# Recognition of a Moraxella WG repeat protein by an antibody Fv

A surface that mixes aromatic rings with charged groups poses a double problem. A binder must cover the rings closely, yet supply a polar partner for any charge it removes from water. This site on a WG repeat-containing protein from Moraxella was such a surface, with tryptophans and tyrosines lying among aspartates and an arginine.

Target sequence: MNHLPQGLRKLLLIALISAACFAQPTWANIWECHKPQVAGYTRVSCLSEGLAWVQKDGKWGYINKTGKVVIPLQYDDAYSFYEGLAVVKKDGKYGFINKTGKIIVPLQYDDVGAFYEGLAWVYKDGEEFYINKQGQRVD

Starting antibody Fv: VH: QVQLQQSGAELARPGASVKLSCKASGYVFVLYNISWVKQRTGQGLEWIGENIFLKEDAYHNEKFRGKATLTADKSSSTAYVQLSSLTSEDSAVYFCARGGGIISFEYWGQGTLVTVSA VL: DVLMTQTPLSLPVSLGDQASISCRSSQSLVRSSGITLLEWYLQKPGQSPKLLIYKASDRASGVPDRFSGSGSGTDFTLKISRVEAEDLGVYYCFQNRHYPYTFGGGTKLEIK

Predicted structure:
Amino acid sequence: MNHLPQGLRKLLLIALISAACFAQPTWANIWECHKPQVAGYTRVSCLSEGLAWVQKDGKWGYINKTGKVVIPLQYDDAYSFYEGLAVVKKDGKYGFINKTGKIIVPLQYDDVGAFYEGLAWVYKDGEEFYINKQGQRVD
Amino acid sequence: QVQLQQSGAELARPGASVKLSCKASGYVFVLYNISWVKQRTGQGLEWIGENIFLKEDAYHNEKFRGKATLTADKSSSTAYVQLSSLTSEDSAVYFCARGGGIISFEYWGQGTLVTVSA
Amino acid sequence: DVLMTQTPLSLPVSLGDQASISCRSSQSLVRSSGITLLEWYLQKPGQSPKLLIYKASDRASGVPDRFSGSGSGTDFTLKISRVEAEDLGVYYCFQNRHYPYTFGGGTKLEIK
């Protein structure tokens, strides 16, 4: 049974491109959440799977529920954790990290989607395809 | 099948508020963005903003500051736009569309007509 | 905001004609990766918009090859090689490179 037939484009993916925007003064939380109580950051996300992203001086990292930095502020953009992985961006390239900050999928993609059922959509060098959690192309 | 089902037409008086819904099915809701697009009768398309579920946040077009508020309910896979302090300028069809990534709006809701009349 | 200027506003055609629609943006729509974030939509009366072209030149799924998009930077063109009745409606260009995302004003393709 082919698990990649139609819908390759239909499994397209979070608008990670839009994440380069300025702080928005009329932000509205999509849902209620508890944020770590911390000072010194421009933005702090909700906790997701025990971590919250933080932004300061144009760099993103992650803190835990007590405000301790778990993943140092080093990325140009960062997303909340979903099923143990988070999308991060550095130097114009996207990749995936785990909750300890280990790079699971190297930052080499021009755009990515989140993993779903072990597959993530990626865009690299004018070509779109799926990868598994080892970063290997699947067709 | 990816499907975006929007709530029914609204008739409102000036100064009131309405909350429009967009129920998603056929995909994992939090993995995609939902945008809202306004179209006045006989006019073009205007982007209101988007829910960015994996950032747990929404971006609002400054033109709609104080007018439109984007929210969602994860448990029902439903996105909302609330329009406040309605005027005749808010009379329009409002579309939701699934976005994200390099391809923006491959799937659209059917639109919700809002009519504001004295 | 990025201004998207479409010309012409109205394009009368006979069936079988070639059609060409221009879209110009006030800022570059190219990312540092080289991706051009310009799309084309067709809206028929009483319907939701339908995606035709993304990345300036790539056809969306199910879109006939008589539709082609071209251009880069700030100057873009949608061409229809042989207009059919199902192609009539309003065409919009759209950019998702810069917040806020913006549409062009539209081009109405209609029968002479």

Every structure and every effect on binding described here came from computation, not experiment. Binder residues are marked HC (heavy chain) or LC (light chain) and numbered sequentially along each chain, while unmarked residues belong to the target. The starting design served as the first lead.

## The heavy-chain loops and neighbouring CDR-L1

Round 1 combined HC Glu50Tyr, HC Asp57Asn and HC Ile102Gly. In a word, the prediction was worse. In CDR-H2, HC Glu50 had lacked a steady partner, but HC Asp57 had formed a salt bridge with Arg43. In CDR-H3, HC Ile102 had rested against Asp111, Trp121 and Tyr123. The variant could not be placed reliably, so lost charge and lost packing were only plausible causes.

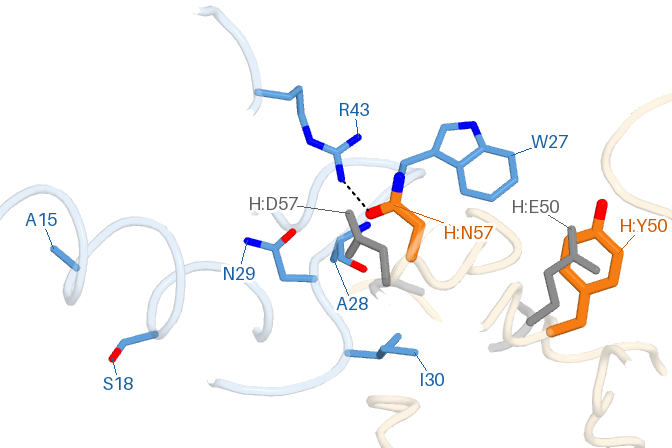
HC Asp57Asn and HC Glu50Tyr are shown with Trp27, Ile30 and Arg43, with old side chains gray, new ones orange and target residues blue. Here and below, any dashes link polar atoms that lie close in one sampled model; the description keeps to bonds found in a majority of the models.

With HC Leu54Phe and HC Gly101Ala, tried in round 2, predicted binding was compromised. HC Leu54 had hydrogen-bonded through its backbone to Ser80 while touching Tyr82 and Ala114, whereas HC Gly101 had only grazed Asp111. Added bulk may have fitted poorly, but no dependable model showed where.

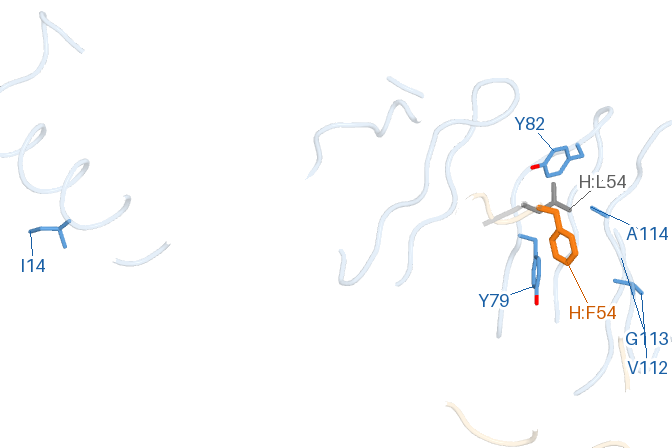
HC Leu54Phe is shown with Tyr79, Tyr82 and Ala114.

Under round 3's HC Leu31Glu, HC Glu56Arg and HC Asp57Gly, the modelled interaction was strongly disfavoured. HC Leu31 of CDR-H1 had lain against Tyr82 and Tyr116, and HC Glu56 of CDR-H2 against Trp31 and Cys46. The new geometry was uncertain, but the replacements charged a nonpolar contact, reversed another charge and removed the partner of Arg43, any of which could have been costly.

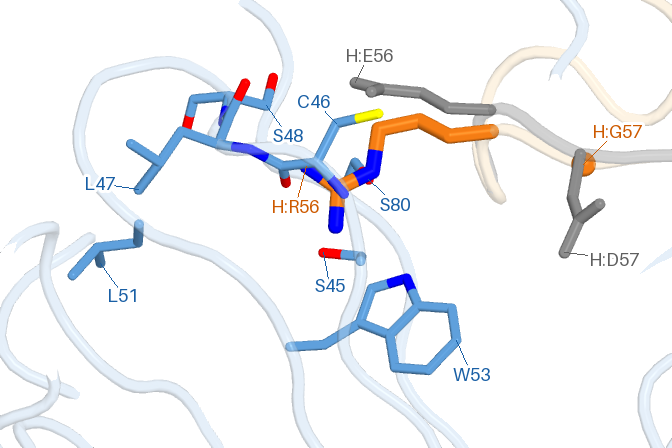
HC Glu56Arg and HC Asp57Gly are overlaid on the earlier pose, with Cys46, Trp53 and Ser80.

Round 4 brought HC Phe53Trp, HC Lys55Val and HC Arg98Gln, and the computed verdict was far worse. HC Phe53 had touched Ile30 and Trp31, while HC Arg98 had no lasting contact. HC Lys55 had paired with Asp77, hydrogen-bonded to the Ala78 backbone and leaned on Tyr79. Valine could supply neither polar interaction, a likely penalty, although no clear binding geometry emerged.

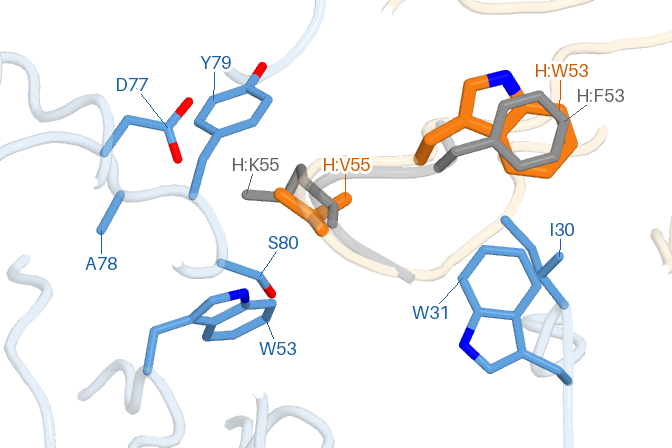
HC Lys55Val and HC Phe53Trp are superimposed on the earlier pose, with Trp31, Asp77 and Tyr79.

When round 5 introduced HC Ile52Tyr and LC Ser33Arg, binding was expected to suffer. HC Ile52 had skimmed Ile30 and Tyr79, and LC Ser33 of CDR-L1 had sat against Asp110. These modest contacts did not explain the loss, and the variant's placement was unresolved.

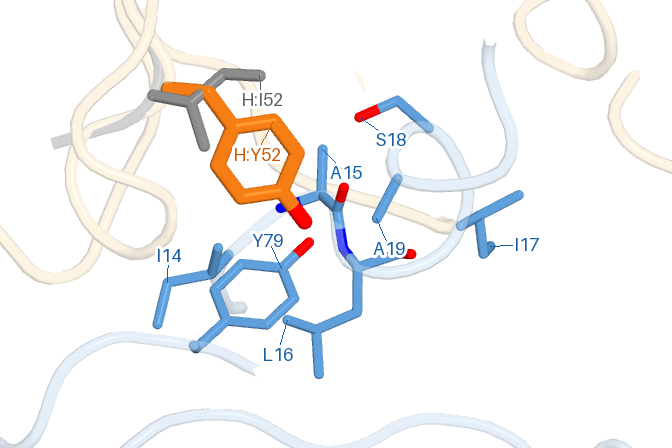
HC Ile52Tyr is overlaid on the earlier pose, with Leu16, Ile17 and Tyr79.

Under HC Gly101His, HC Ile102Asn and LC Ile35Leu in round 6, the predicted interaction was strongly favoured. The binder shifted, and HC His101 both packed against Trp121 and hydrogen-bonded to it, a dual role suited to a flat, polar ring. HC Asn102 kept only Trp121 of its predecessor's partners, and LC Leu35 preserved the contact with Tyr123. Histidine offered a plausible explanation, but was not tested alone. All three replacements entered the current lead.

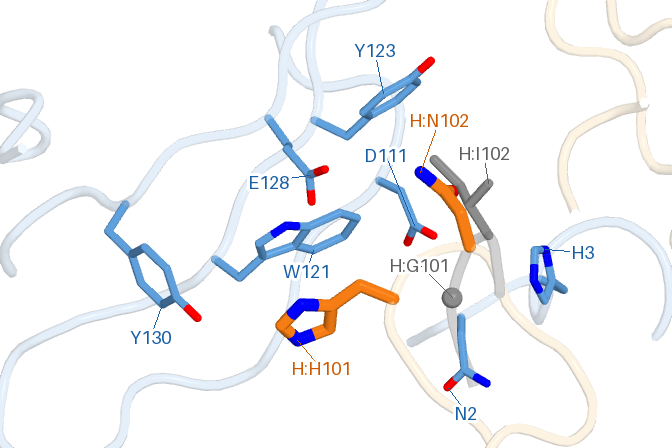
HC Ile102Asn and HC Gly101His are shown with Asp111, Trp121 and Tyr123, the old binder laid onto the new pose.

Round 7 tried HC Leu31Tyr, HC Lys55Phe and LC Arg31Lys. The prediction, in brief, was far worse. HC Leu31 had covered Tyr82 and Tyr116, and LC Arg31 had lain near the like-charged Lys89. HC Lys55 had packed against Trp53 and Tyr79 while pairing with Asp77. Phenylalanine might have suited the rings but could not balance the acid, a tentative reading given the lack of a trustworthy pose.

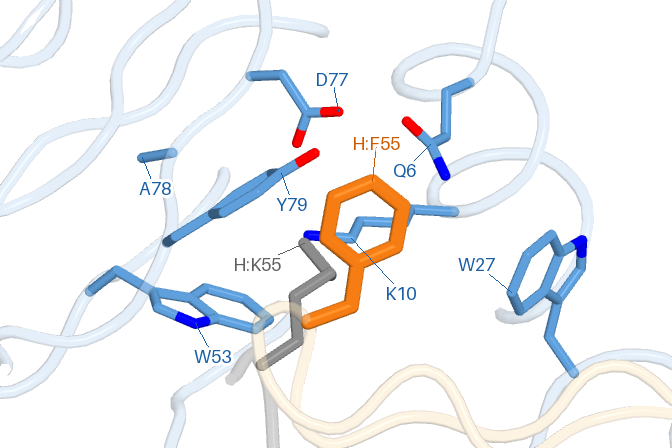
HC Lys55Phe is shown with Trp53, Asp77 and Tyr79.

Once HC Glu56His, HC Asn102Met and LC Ser33Tyr were made in round 8, computed binding improved. HC His56 kept the Cys46 contact and Ser80 hydrogen bond but left Trp31. HC Met102, flexible and nonpolar, reached Asp111 and Tyr123 as well as Trp121. LC Tyr33 gave up contact with Asp110, and in the shifted pose LC Arg31 no longer approached Lys89. Broader packing or reduced repulsion may have helped, and this variant became the current lead.

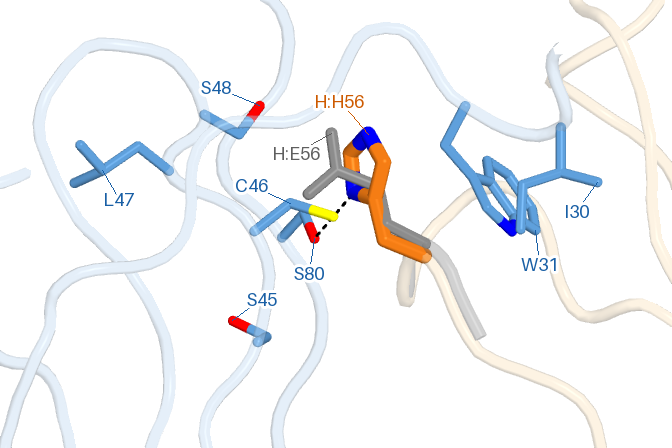
HC Glu56His is shown with Trp31, Cys46 and Ser80.

## CDR-H2 and the surface around Arg43 and Asp77

With HC Asp57Gly, HC His101Ile and LC Leu35Pro in round 9, the modelled interaction was heavily disfavoured. HC Gly57 lost the Arg43 salt bridge and Trp53 contact. HC Ile101 still touched Trp121 but without a hydrogen bond, and LC Pro35 still met Tyr123. New packing against Trp27 and Ile30 in the shifted complex apparently could not repay the losses.

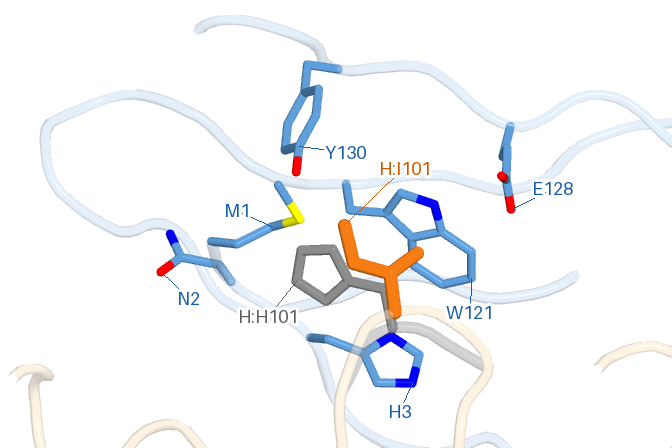
HC His101Ile is shown with Trp121, Glu128 and Tyr130, the old binder laid onto the new pose.

Round 10 paired the reversion HC His56Glu with LC Ala56Val, and the one-word forecast was worse. HC Glu56 kept Cys46 but lost the Ser80 hydrogen bond, while the LC position, in CDR-L2, made no stable contact in either form. This hinted at a preference for histidine, although glutamate had made that same bond in an earlier lead.

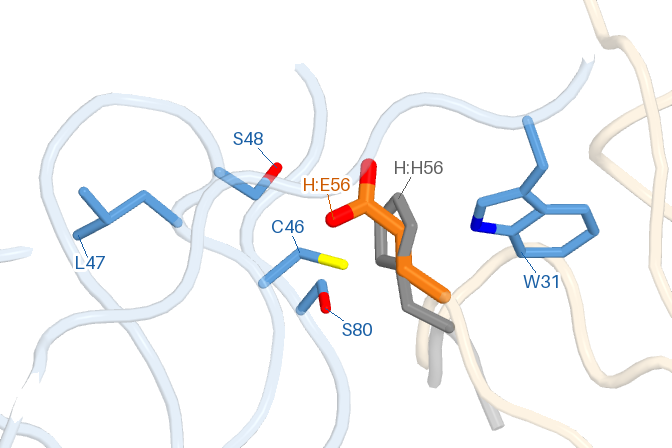
HC His56Glu is shown with Cys46, Ser48 and Ser80.

After HC Val30Trp, HC Phe53Met and HC Lys55Asn in round 11, predicted binding was severely compromised. The binder adopted a different pose, in which HC Trp30 reached Tyr116 as well as Tyr82, and HC Met53 brushed Tyr82 instead of Trp31. HC Asn55 retained the aromatic packing and hydrogen-bonded to Trp53 and the Ser80 backbone, but lost the salt bridge to Asp77. Neutral hydrogen bonds seemed a poor substitute for the ion pair.

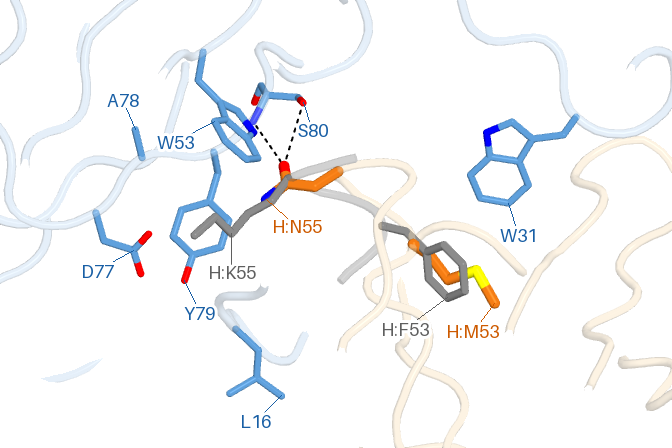
HC Lys55Asn and HC Phe53Met are shown with Trp31, Trp53, Asp77 and Ser80.

Under round 12's HC Ile52Met, HC Lys55Arg and LC Ser32Thr, the computed interaction was disfavoured. HC Arg55 preserved the Asp77 salt bridge but no longer packed against Trp53. HC Met52 lost a faint contact with Tyr79, and LC Thr32 lacked serine's hydrogen bond to Asp110. The bond from HC His101 to Trp121 also disappeared as the pose moved, so conserving charge had not conserved the fit.

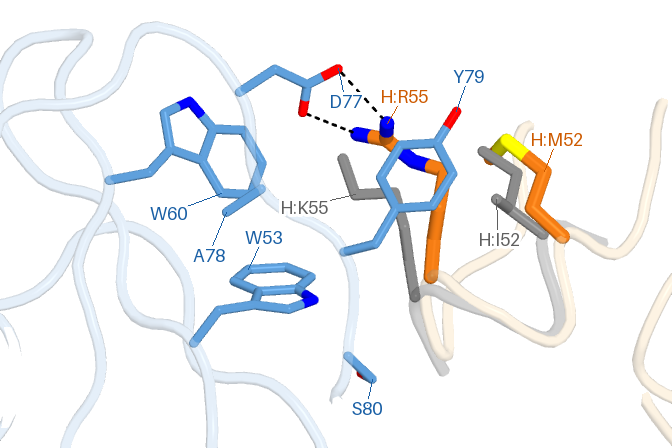
HC Lys55Arg and HC Ile52Met are shown with Trp53, Asp77 and Tyr79.

Round 13 made HC Ile34Leu and HC Asp57Glu. Summed up in a word, the prediction was better. HC Leu34, like its predecessor, had no steady target partner. HC Glu57 held Arg43 and Trp53 while adding Trp27 and Ala28, suggesting that an extra methylene extended the packing without sacrificing the salt bridge. As the binder shifted, HC Asn51 met Ile30 and HC Ile52 met Trp27 and Tyr79, although HC Leu54 left Ala114 and HC His56 lost its Ser80 bond. Both replacements joined the current lead.

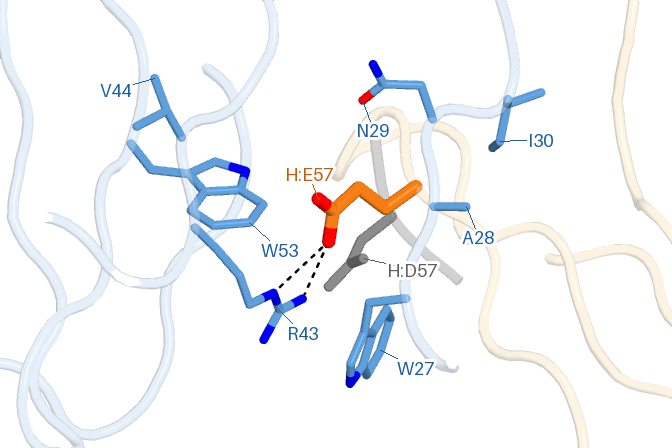
HC Asp57Glu is shown with Trp27, Ala28, Arg43 and Trp53.

## The aromatic patches at Tyr82, Trp27 and Trp121

With HC Leu31Tyr and LC Tyr54Ile in round 14, binding was expected to weaken. HC Tyr31 kept Tyr82 and Tyr116, adding Ala114 and a hydrogen bond to the Phe115 backbone. The LC framework replacement removed a glancing contact with Glu128. Elsewhere, HC Ile52 left Tyr79 and LC Arg31 lost a salt bridge with Asp111, which may have outweighed the local gains.

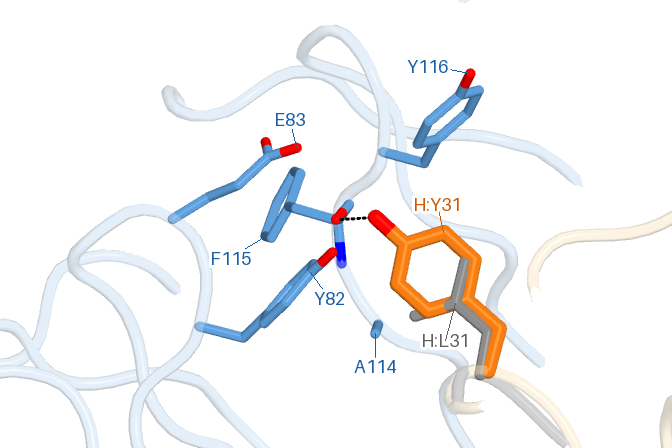
HC Leu31Tyr is shown with Tyr82, Ala114, Phe115 and Tyr116.

Under HC Asn51Val, HC Glu57Tyr and HC His101Asn in round 15, the predicted interaction was strongly disfavoured. HC Val51 maintained contact with Ile30. HC Tyr57 packed broadly and hydrogen-bonded to Asn29 and the Val44 backbone, but offered Arg43 no countercharge. HC Asn101 touched Trp121 without hydrogen-bonding to it. The particular polar pairings appeared to matter more than the breadth of contact.

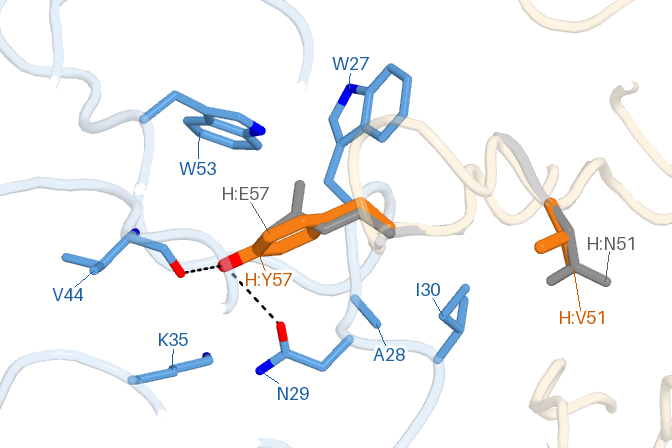
HC Glu57Tyr and HC Asn51Val are shown with Trp27, Asn29, Ile30 and Val44.

Round 16 combined HC Ala58Pro, HC His101Arg and LC Tyr99Pro, and the computed verdict was far worse. HC Ala58 had shared a backbone hydrogen bond with Ala28, whereas proline, which lacks an amide hydrogen, only packed against Trp27 and Ile30. HC Arg101 still touched Trp121 but hydrogen-bonded to Tyr130 instead, and LC Pro99 in CDR-L3 exchanged Trp27 for Lys10. Any of these changes could have contributed, and the current lead stood.

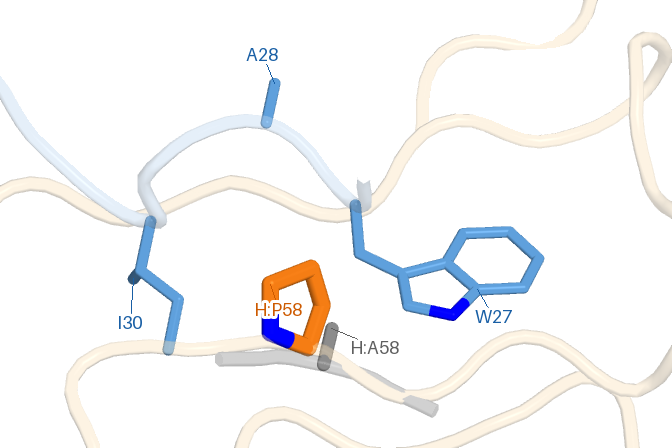
HC Ala58Pro is shown with Trp27, Ala28 and Ile30, the old binder laid onto the new pose.

## The interface as a whole

The best design was that of round 13, with a confidently modelled interface and far better predicted binding than the start. It carried HC Ile34Leu, HC Glu56His, HC Asp57Glu, HC Gly101His, HC Ile102Met, LC Ser33Tyr and LC Ile35Leu.

Final sequence: VH: QVQLQQSGAELARPGASVKLSCKASGYVFVLYNLSWVKQRTGQGLEWIGENIFLKHEAYHNEKFRGKATLTADKSSSTAYVQLSSLTSEDSAVYFCARGGHMISFEYWGQGTLVTVSA VL: DVLMTQTPLSLPVSLGDQASISCRSSQSLVRSYGLTLLEWYLQKPGQSPKLLIYKASDRASGVPDRFSGSGSGTDFTLKISRVEAEDLGVYYCFQNRHYPYTFGGGTKLEIK

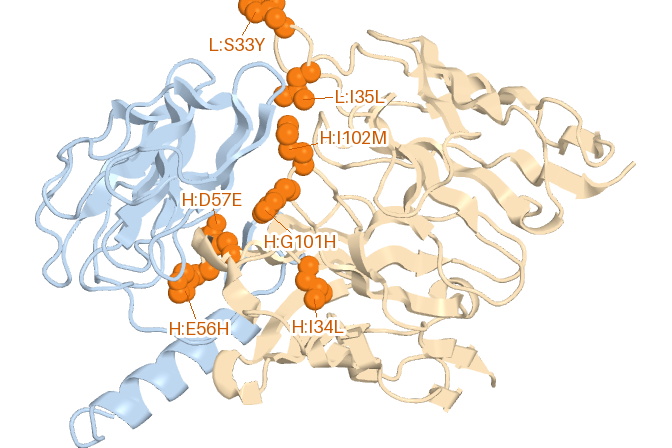
The whole final complex is shown with the target pale blue, the binder pale orange and side chains that differ from the start as orange spheres.

Because replacements always came in groups, preferences at single positions remained inferences. The predictions favoured a CDR-H2 whose long, charged side chains both paired and packed: HC Lys55 with Asp77 beside Trp53 and Tyr79, and HC Glu57 with Arg43 beside Trp27 and Trp53. Backbone hydrogen bonds from HC Leu54, HC His56 and HC Ala58 fastened this loop to Ser80, Ile30 and Ala28, respectively. Around Trp121, they favoured a hydrogen-bonding ring, HC His101, next to a flexible nonpolar chain, HC Met102. Aliphatic side chains covered the tyrosines, with HC Val30 and HC Leu31 at Tyr82 and LC Leu35 at Tyr123.

The predictions argued against variants that neutralised either CDR-H2 salt bridge, replaced HC His101, put proline at HC position 58 or exchanged the small aliphatic residues around Tyr82 for large rings. They favoured added packing when the ion pairs to Arg43 and Asp77 and the hydrogen bond to Trp121 were kept, and even then only if the rest of the interface could accommodate it.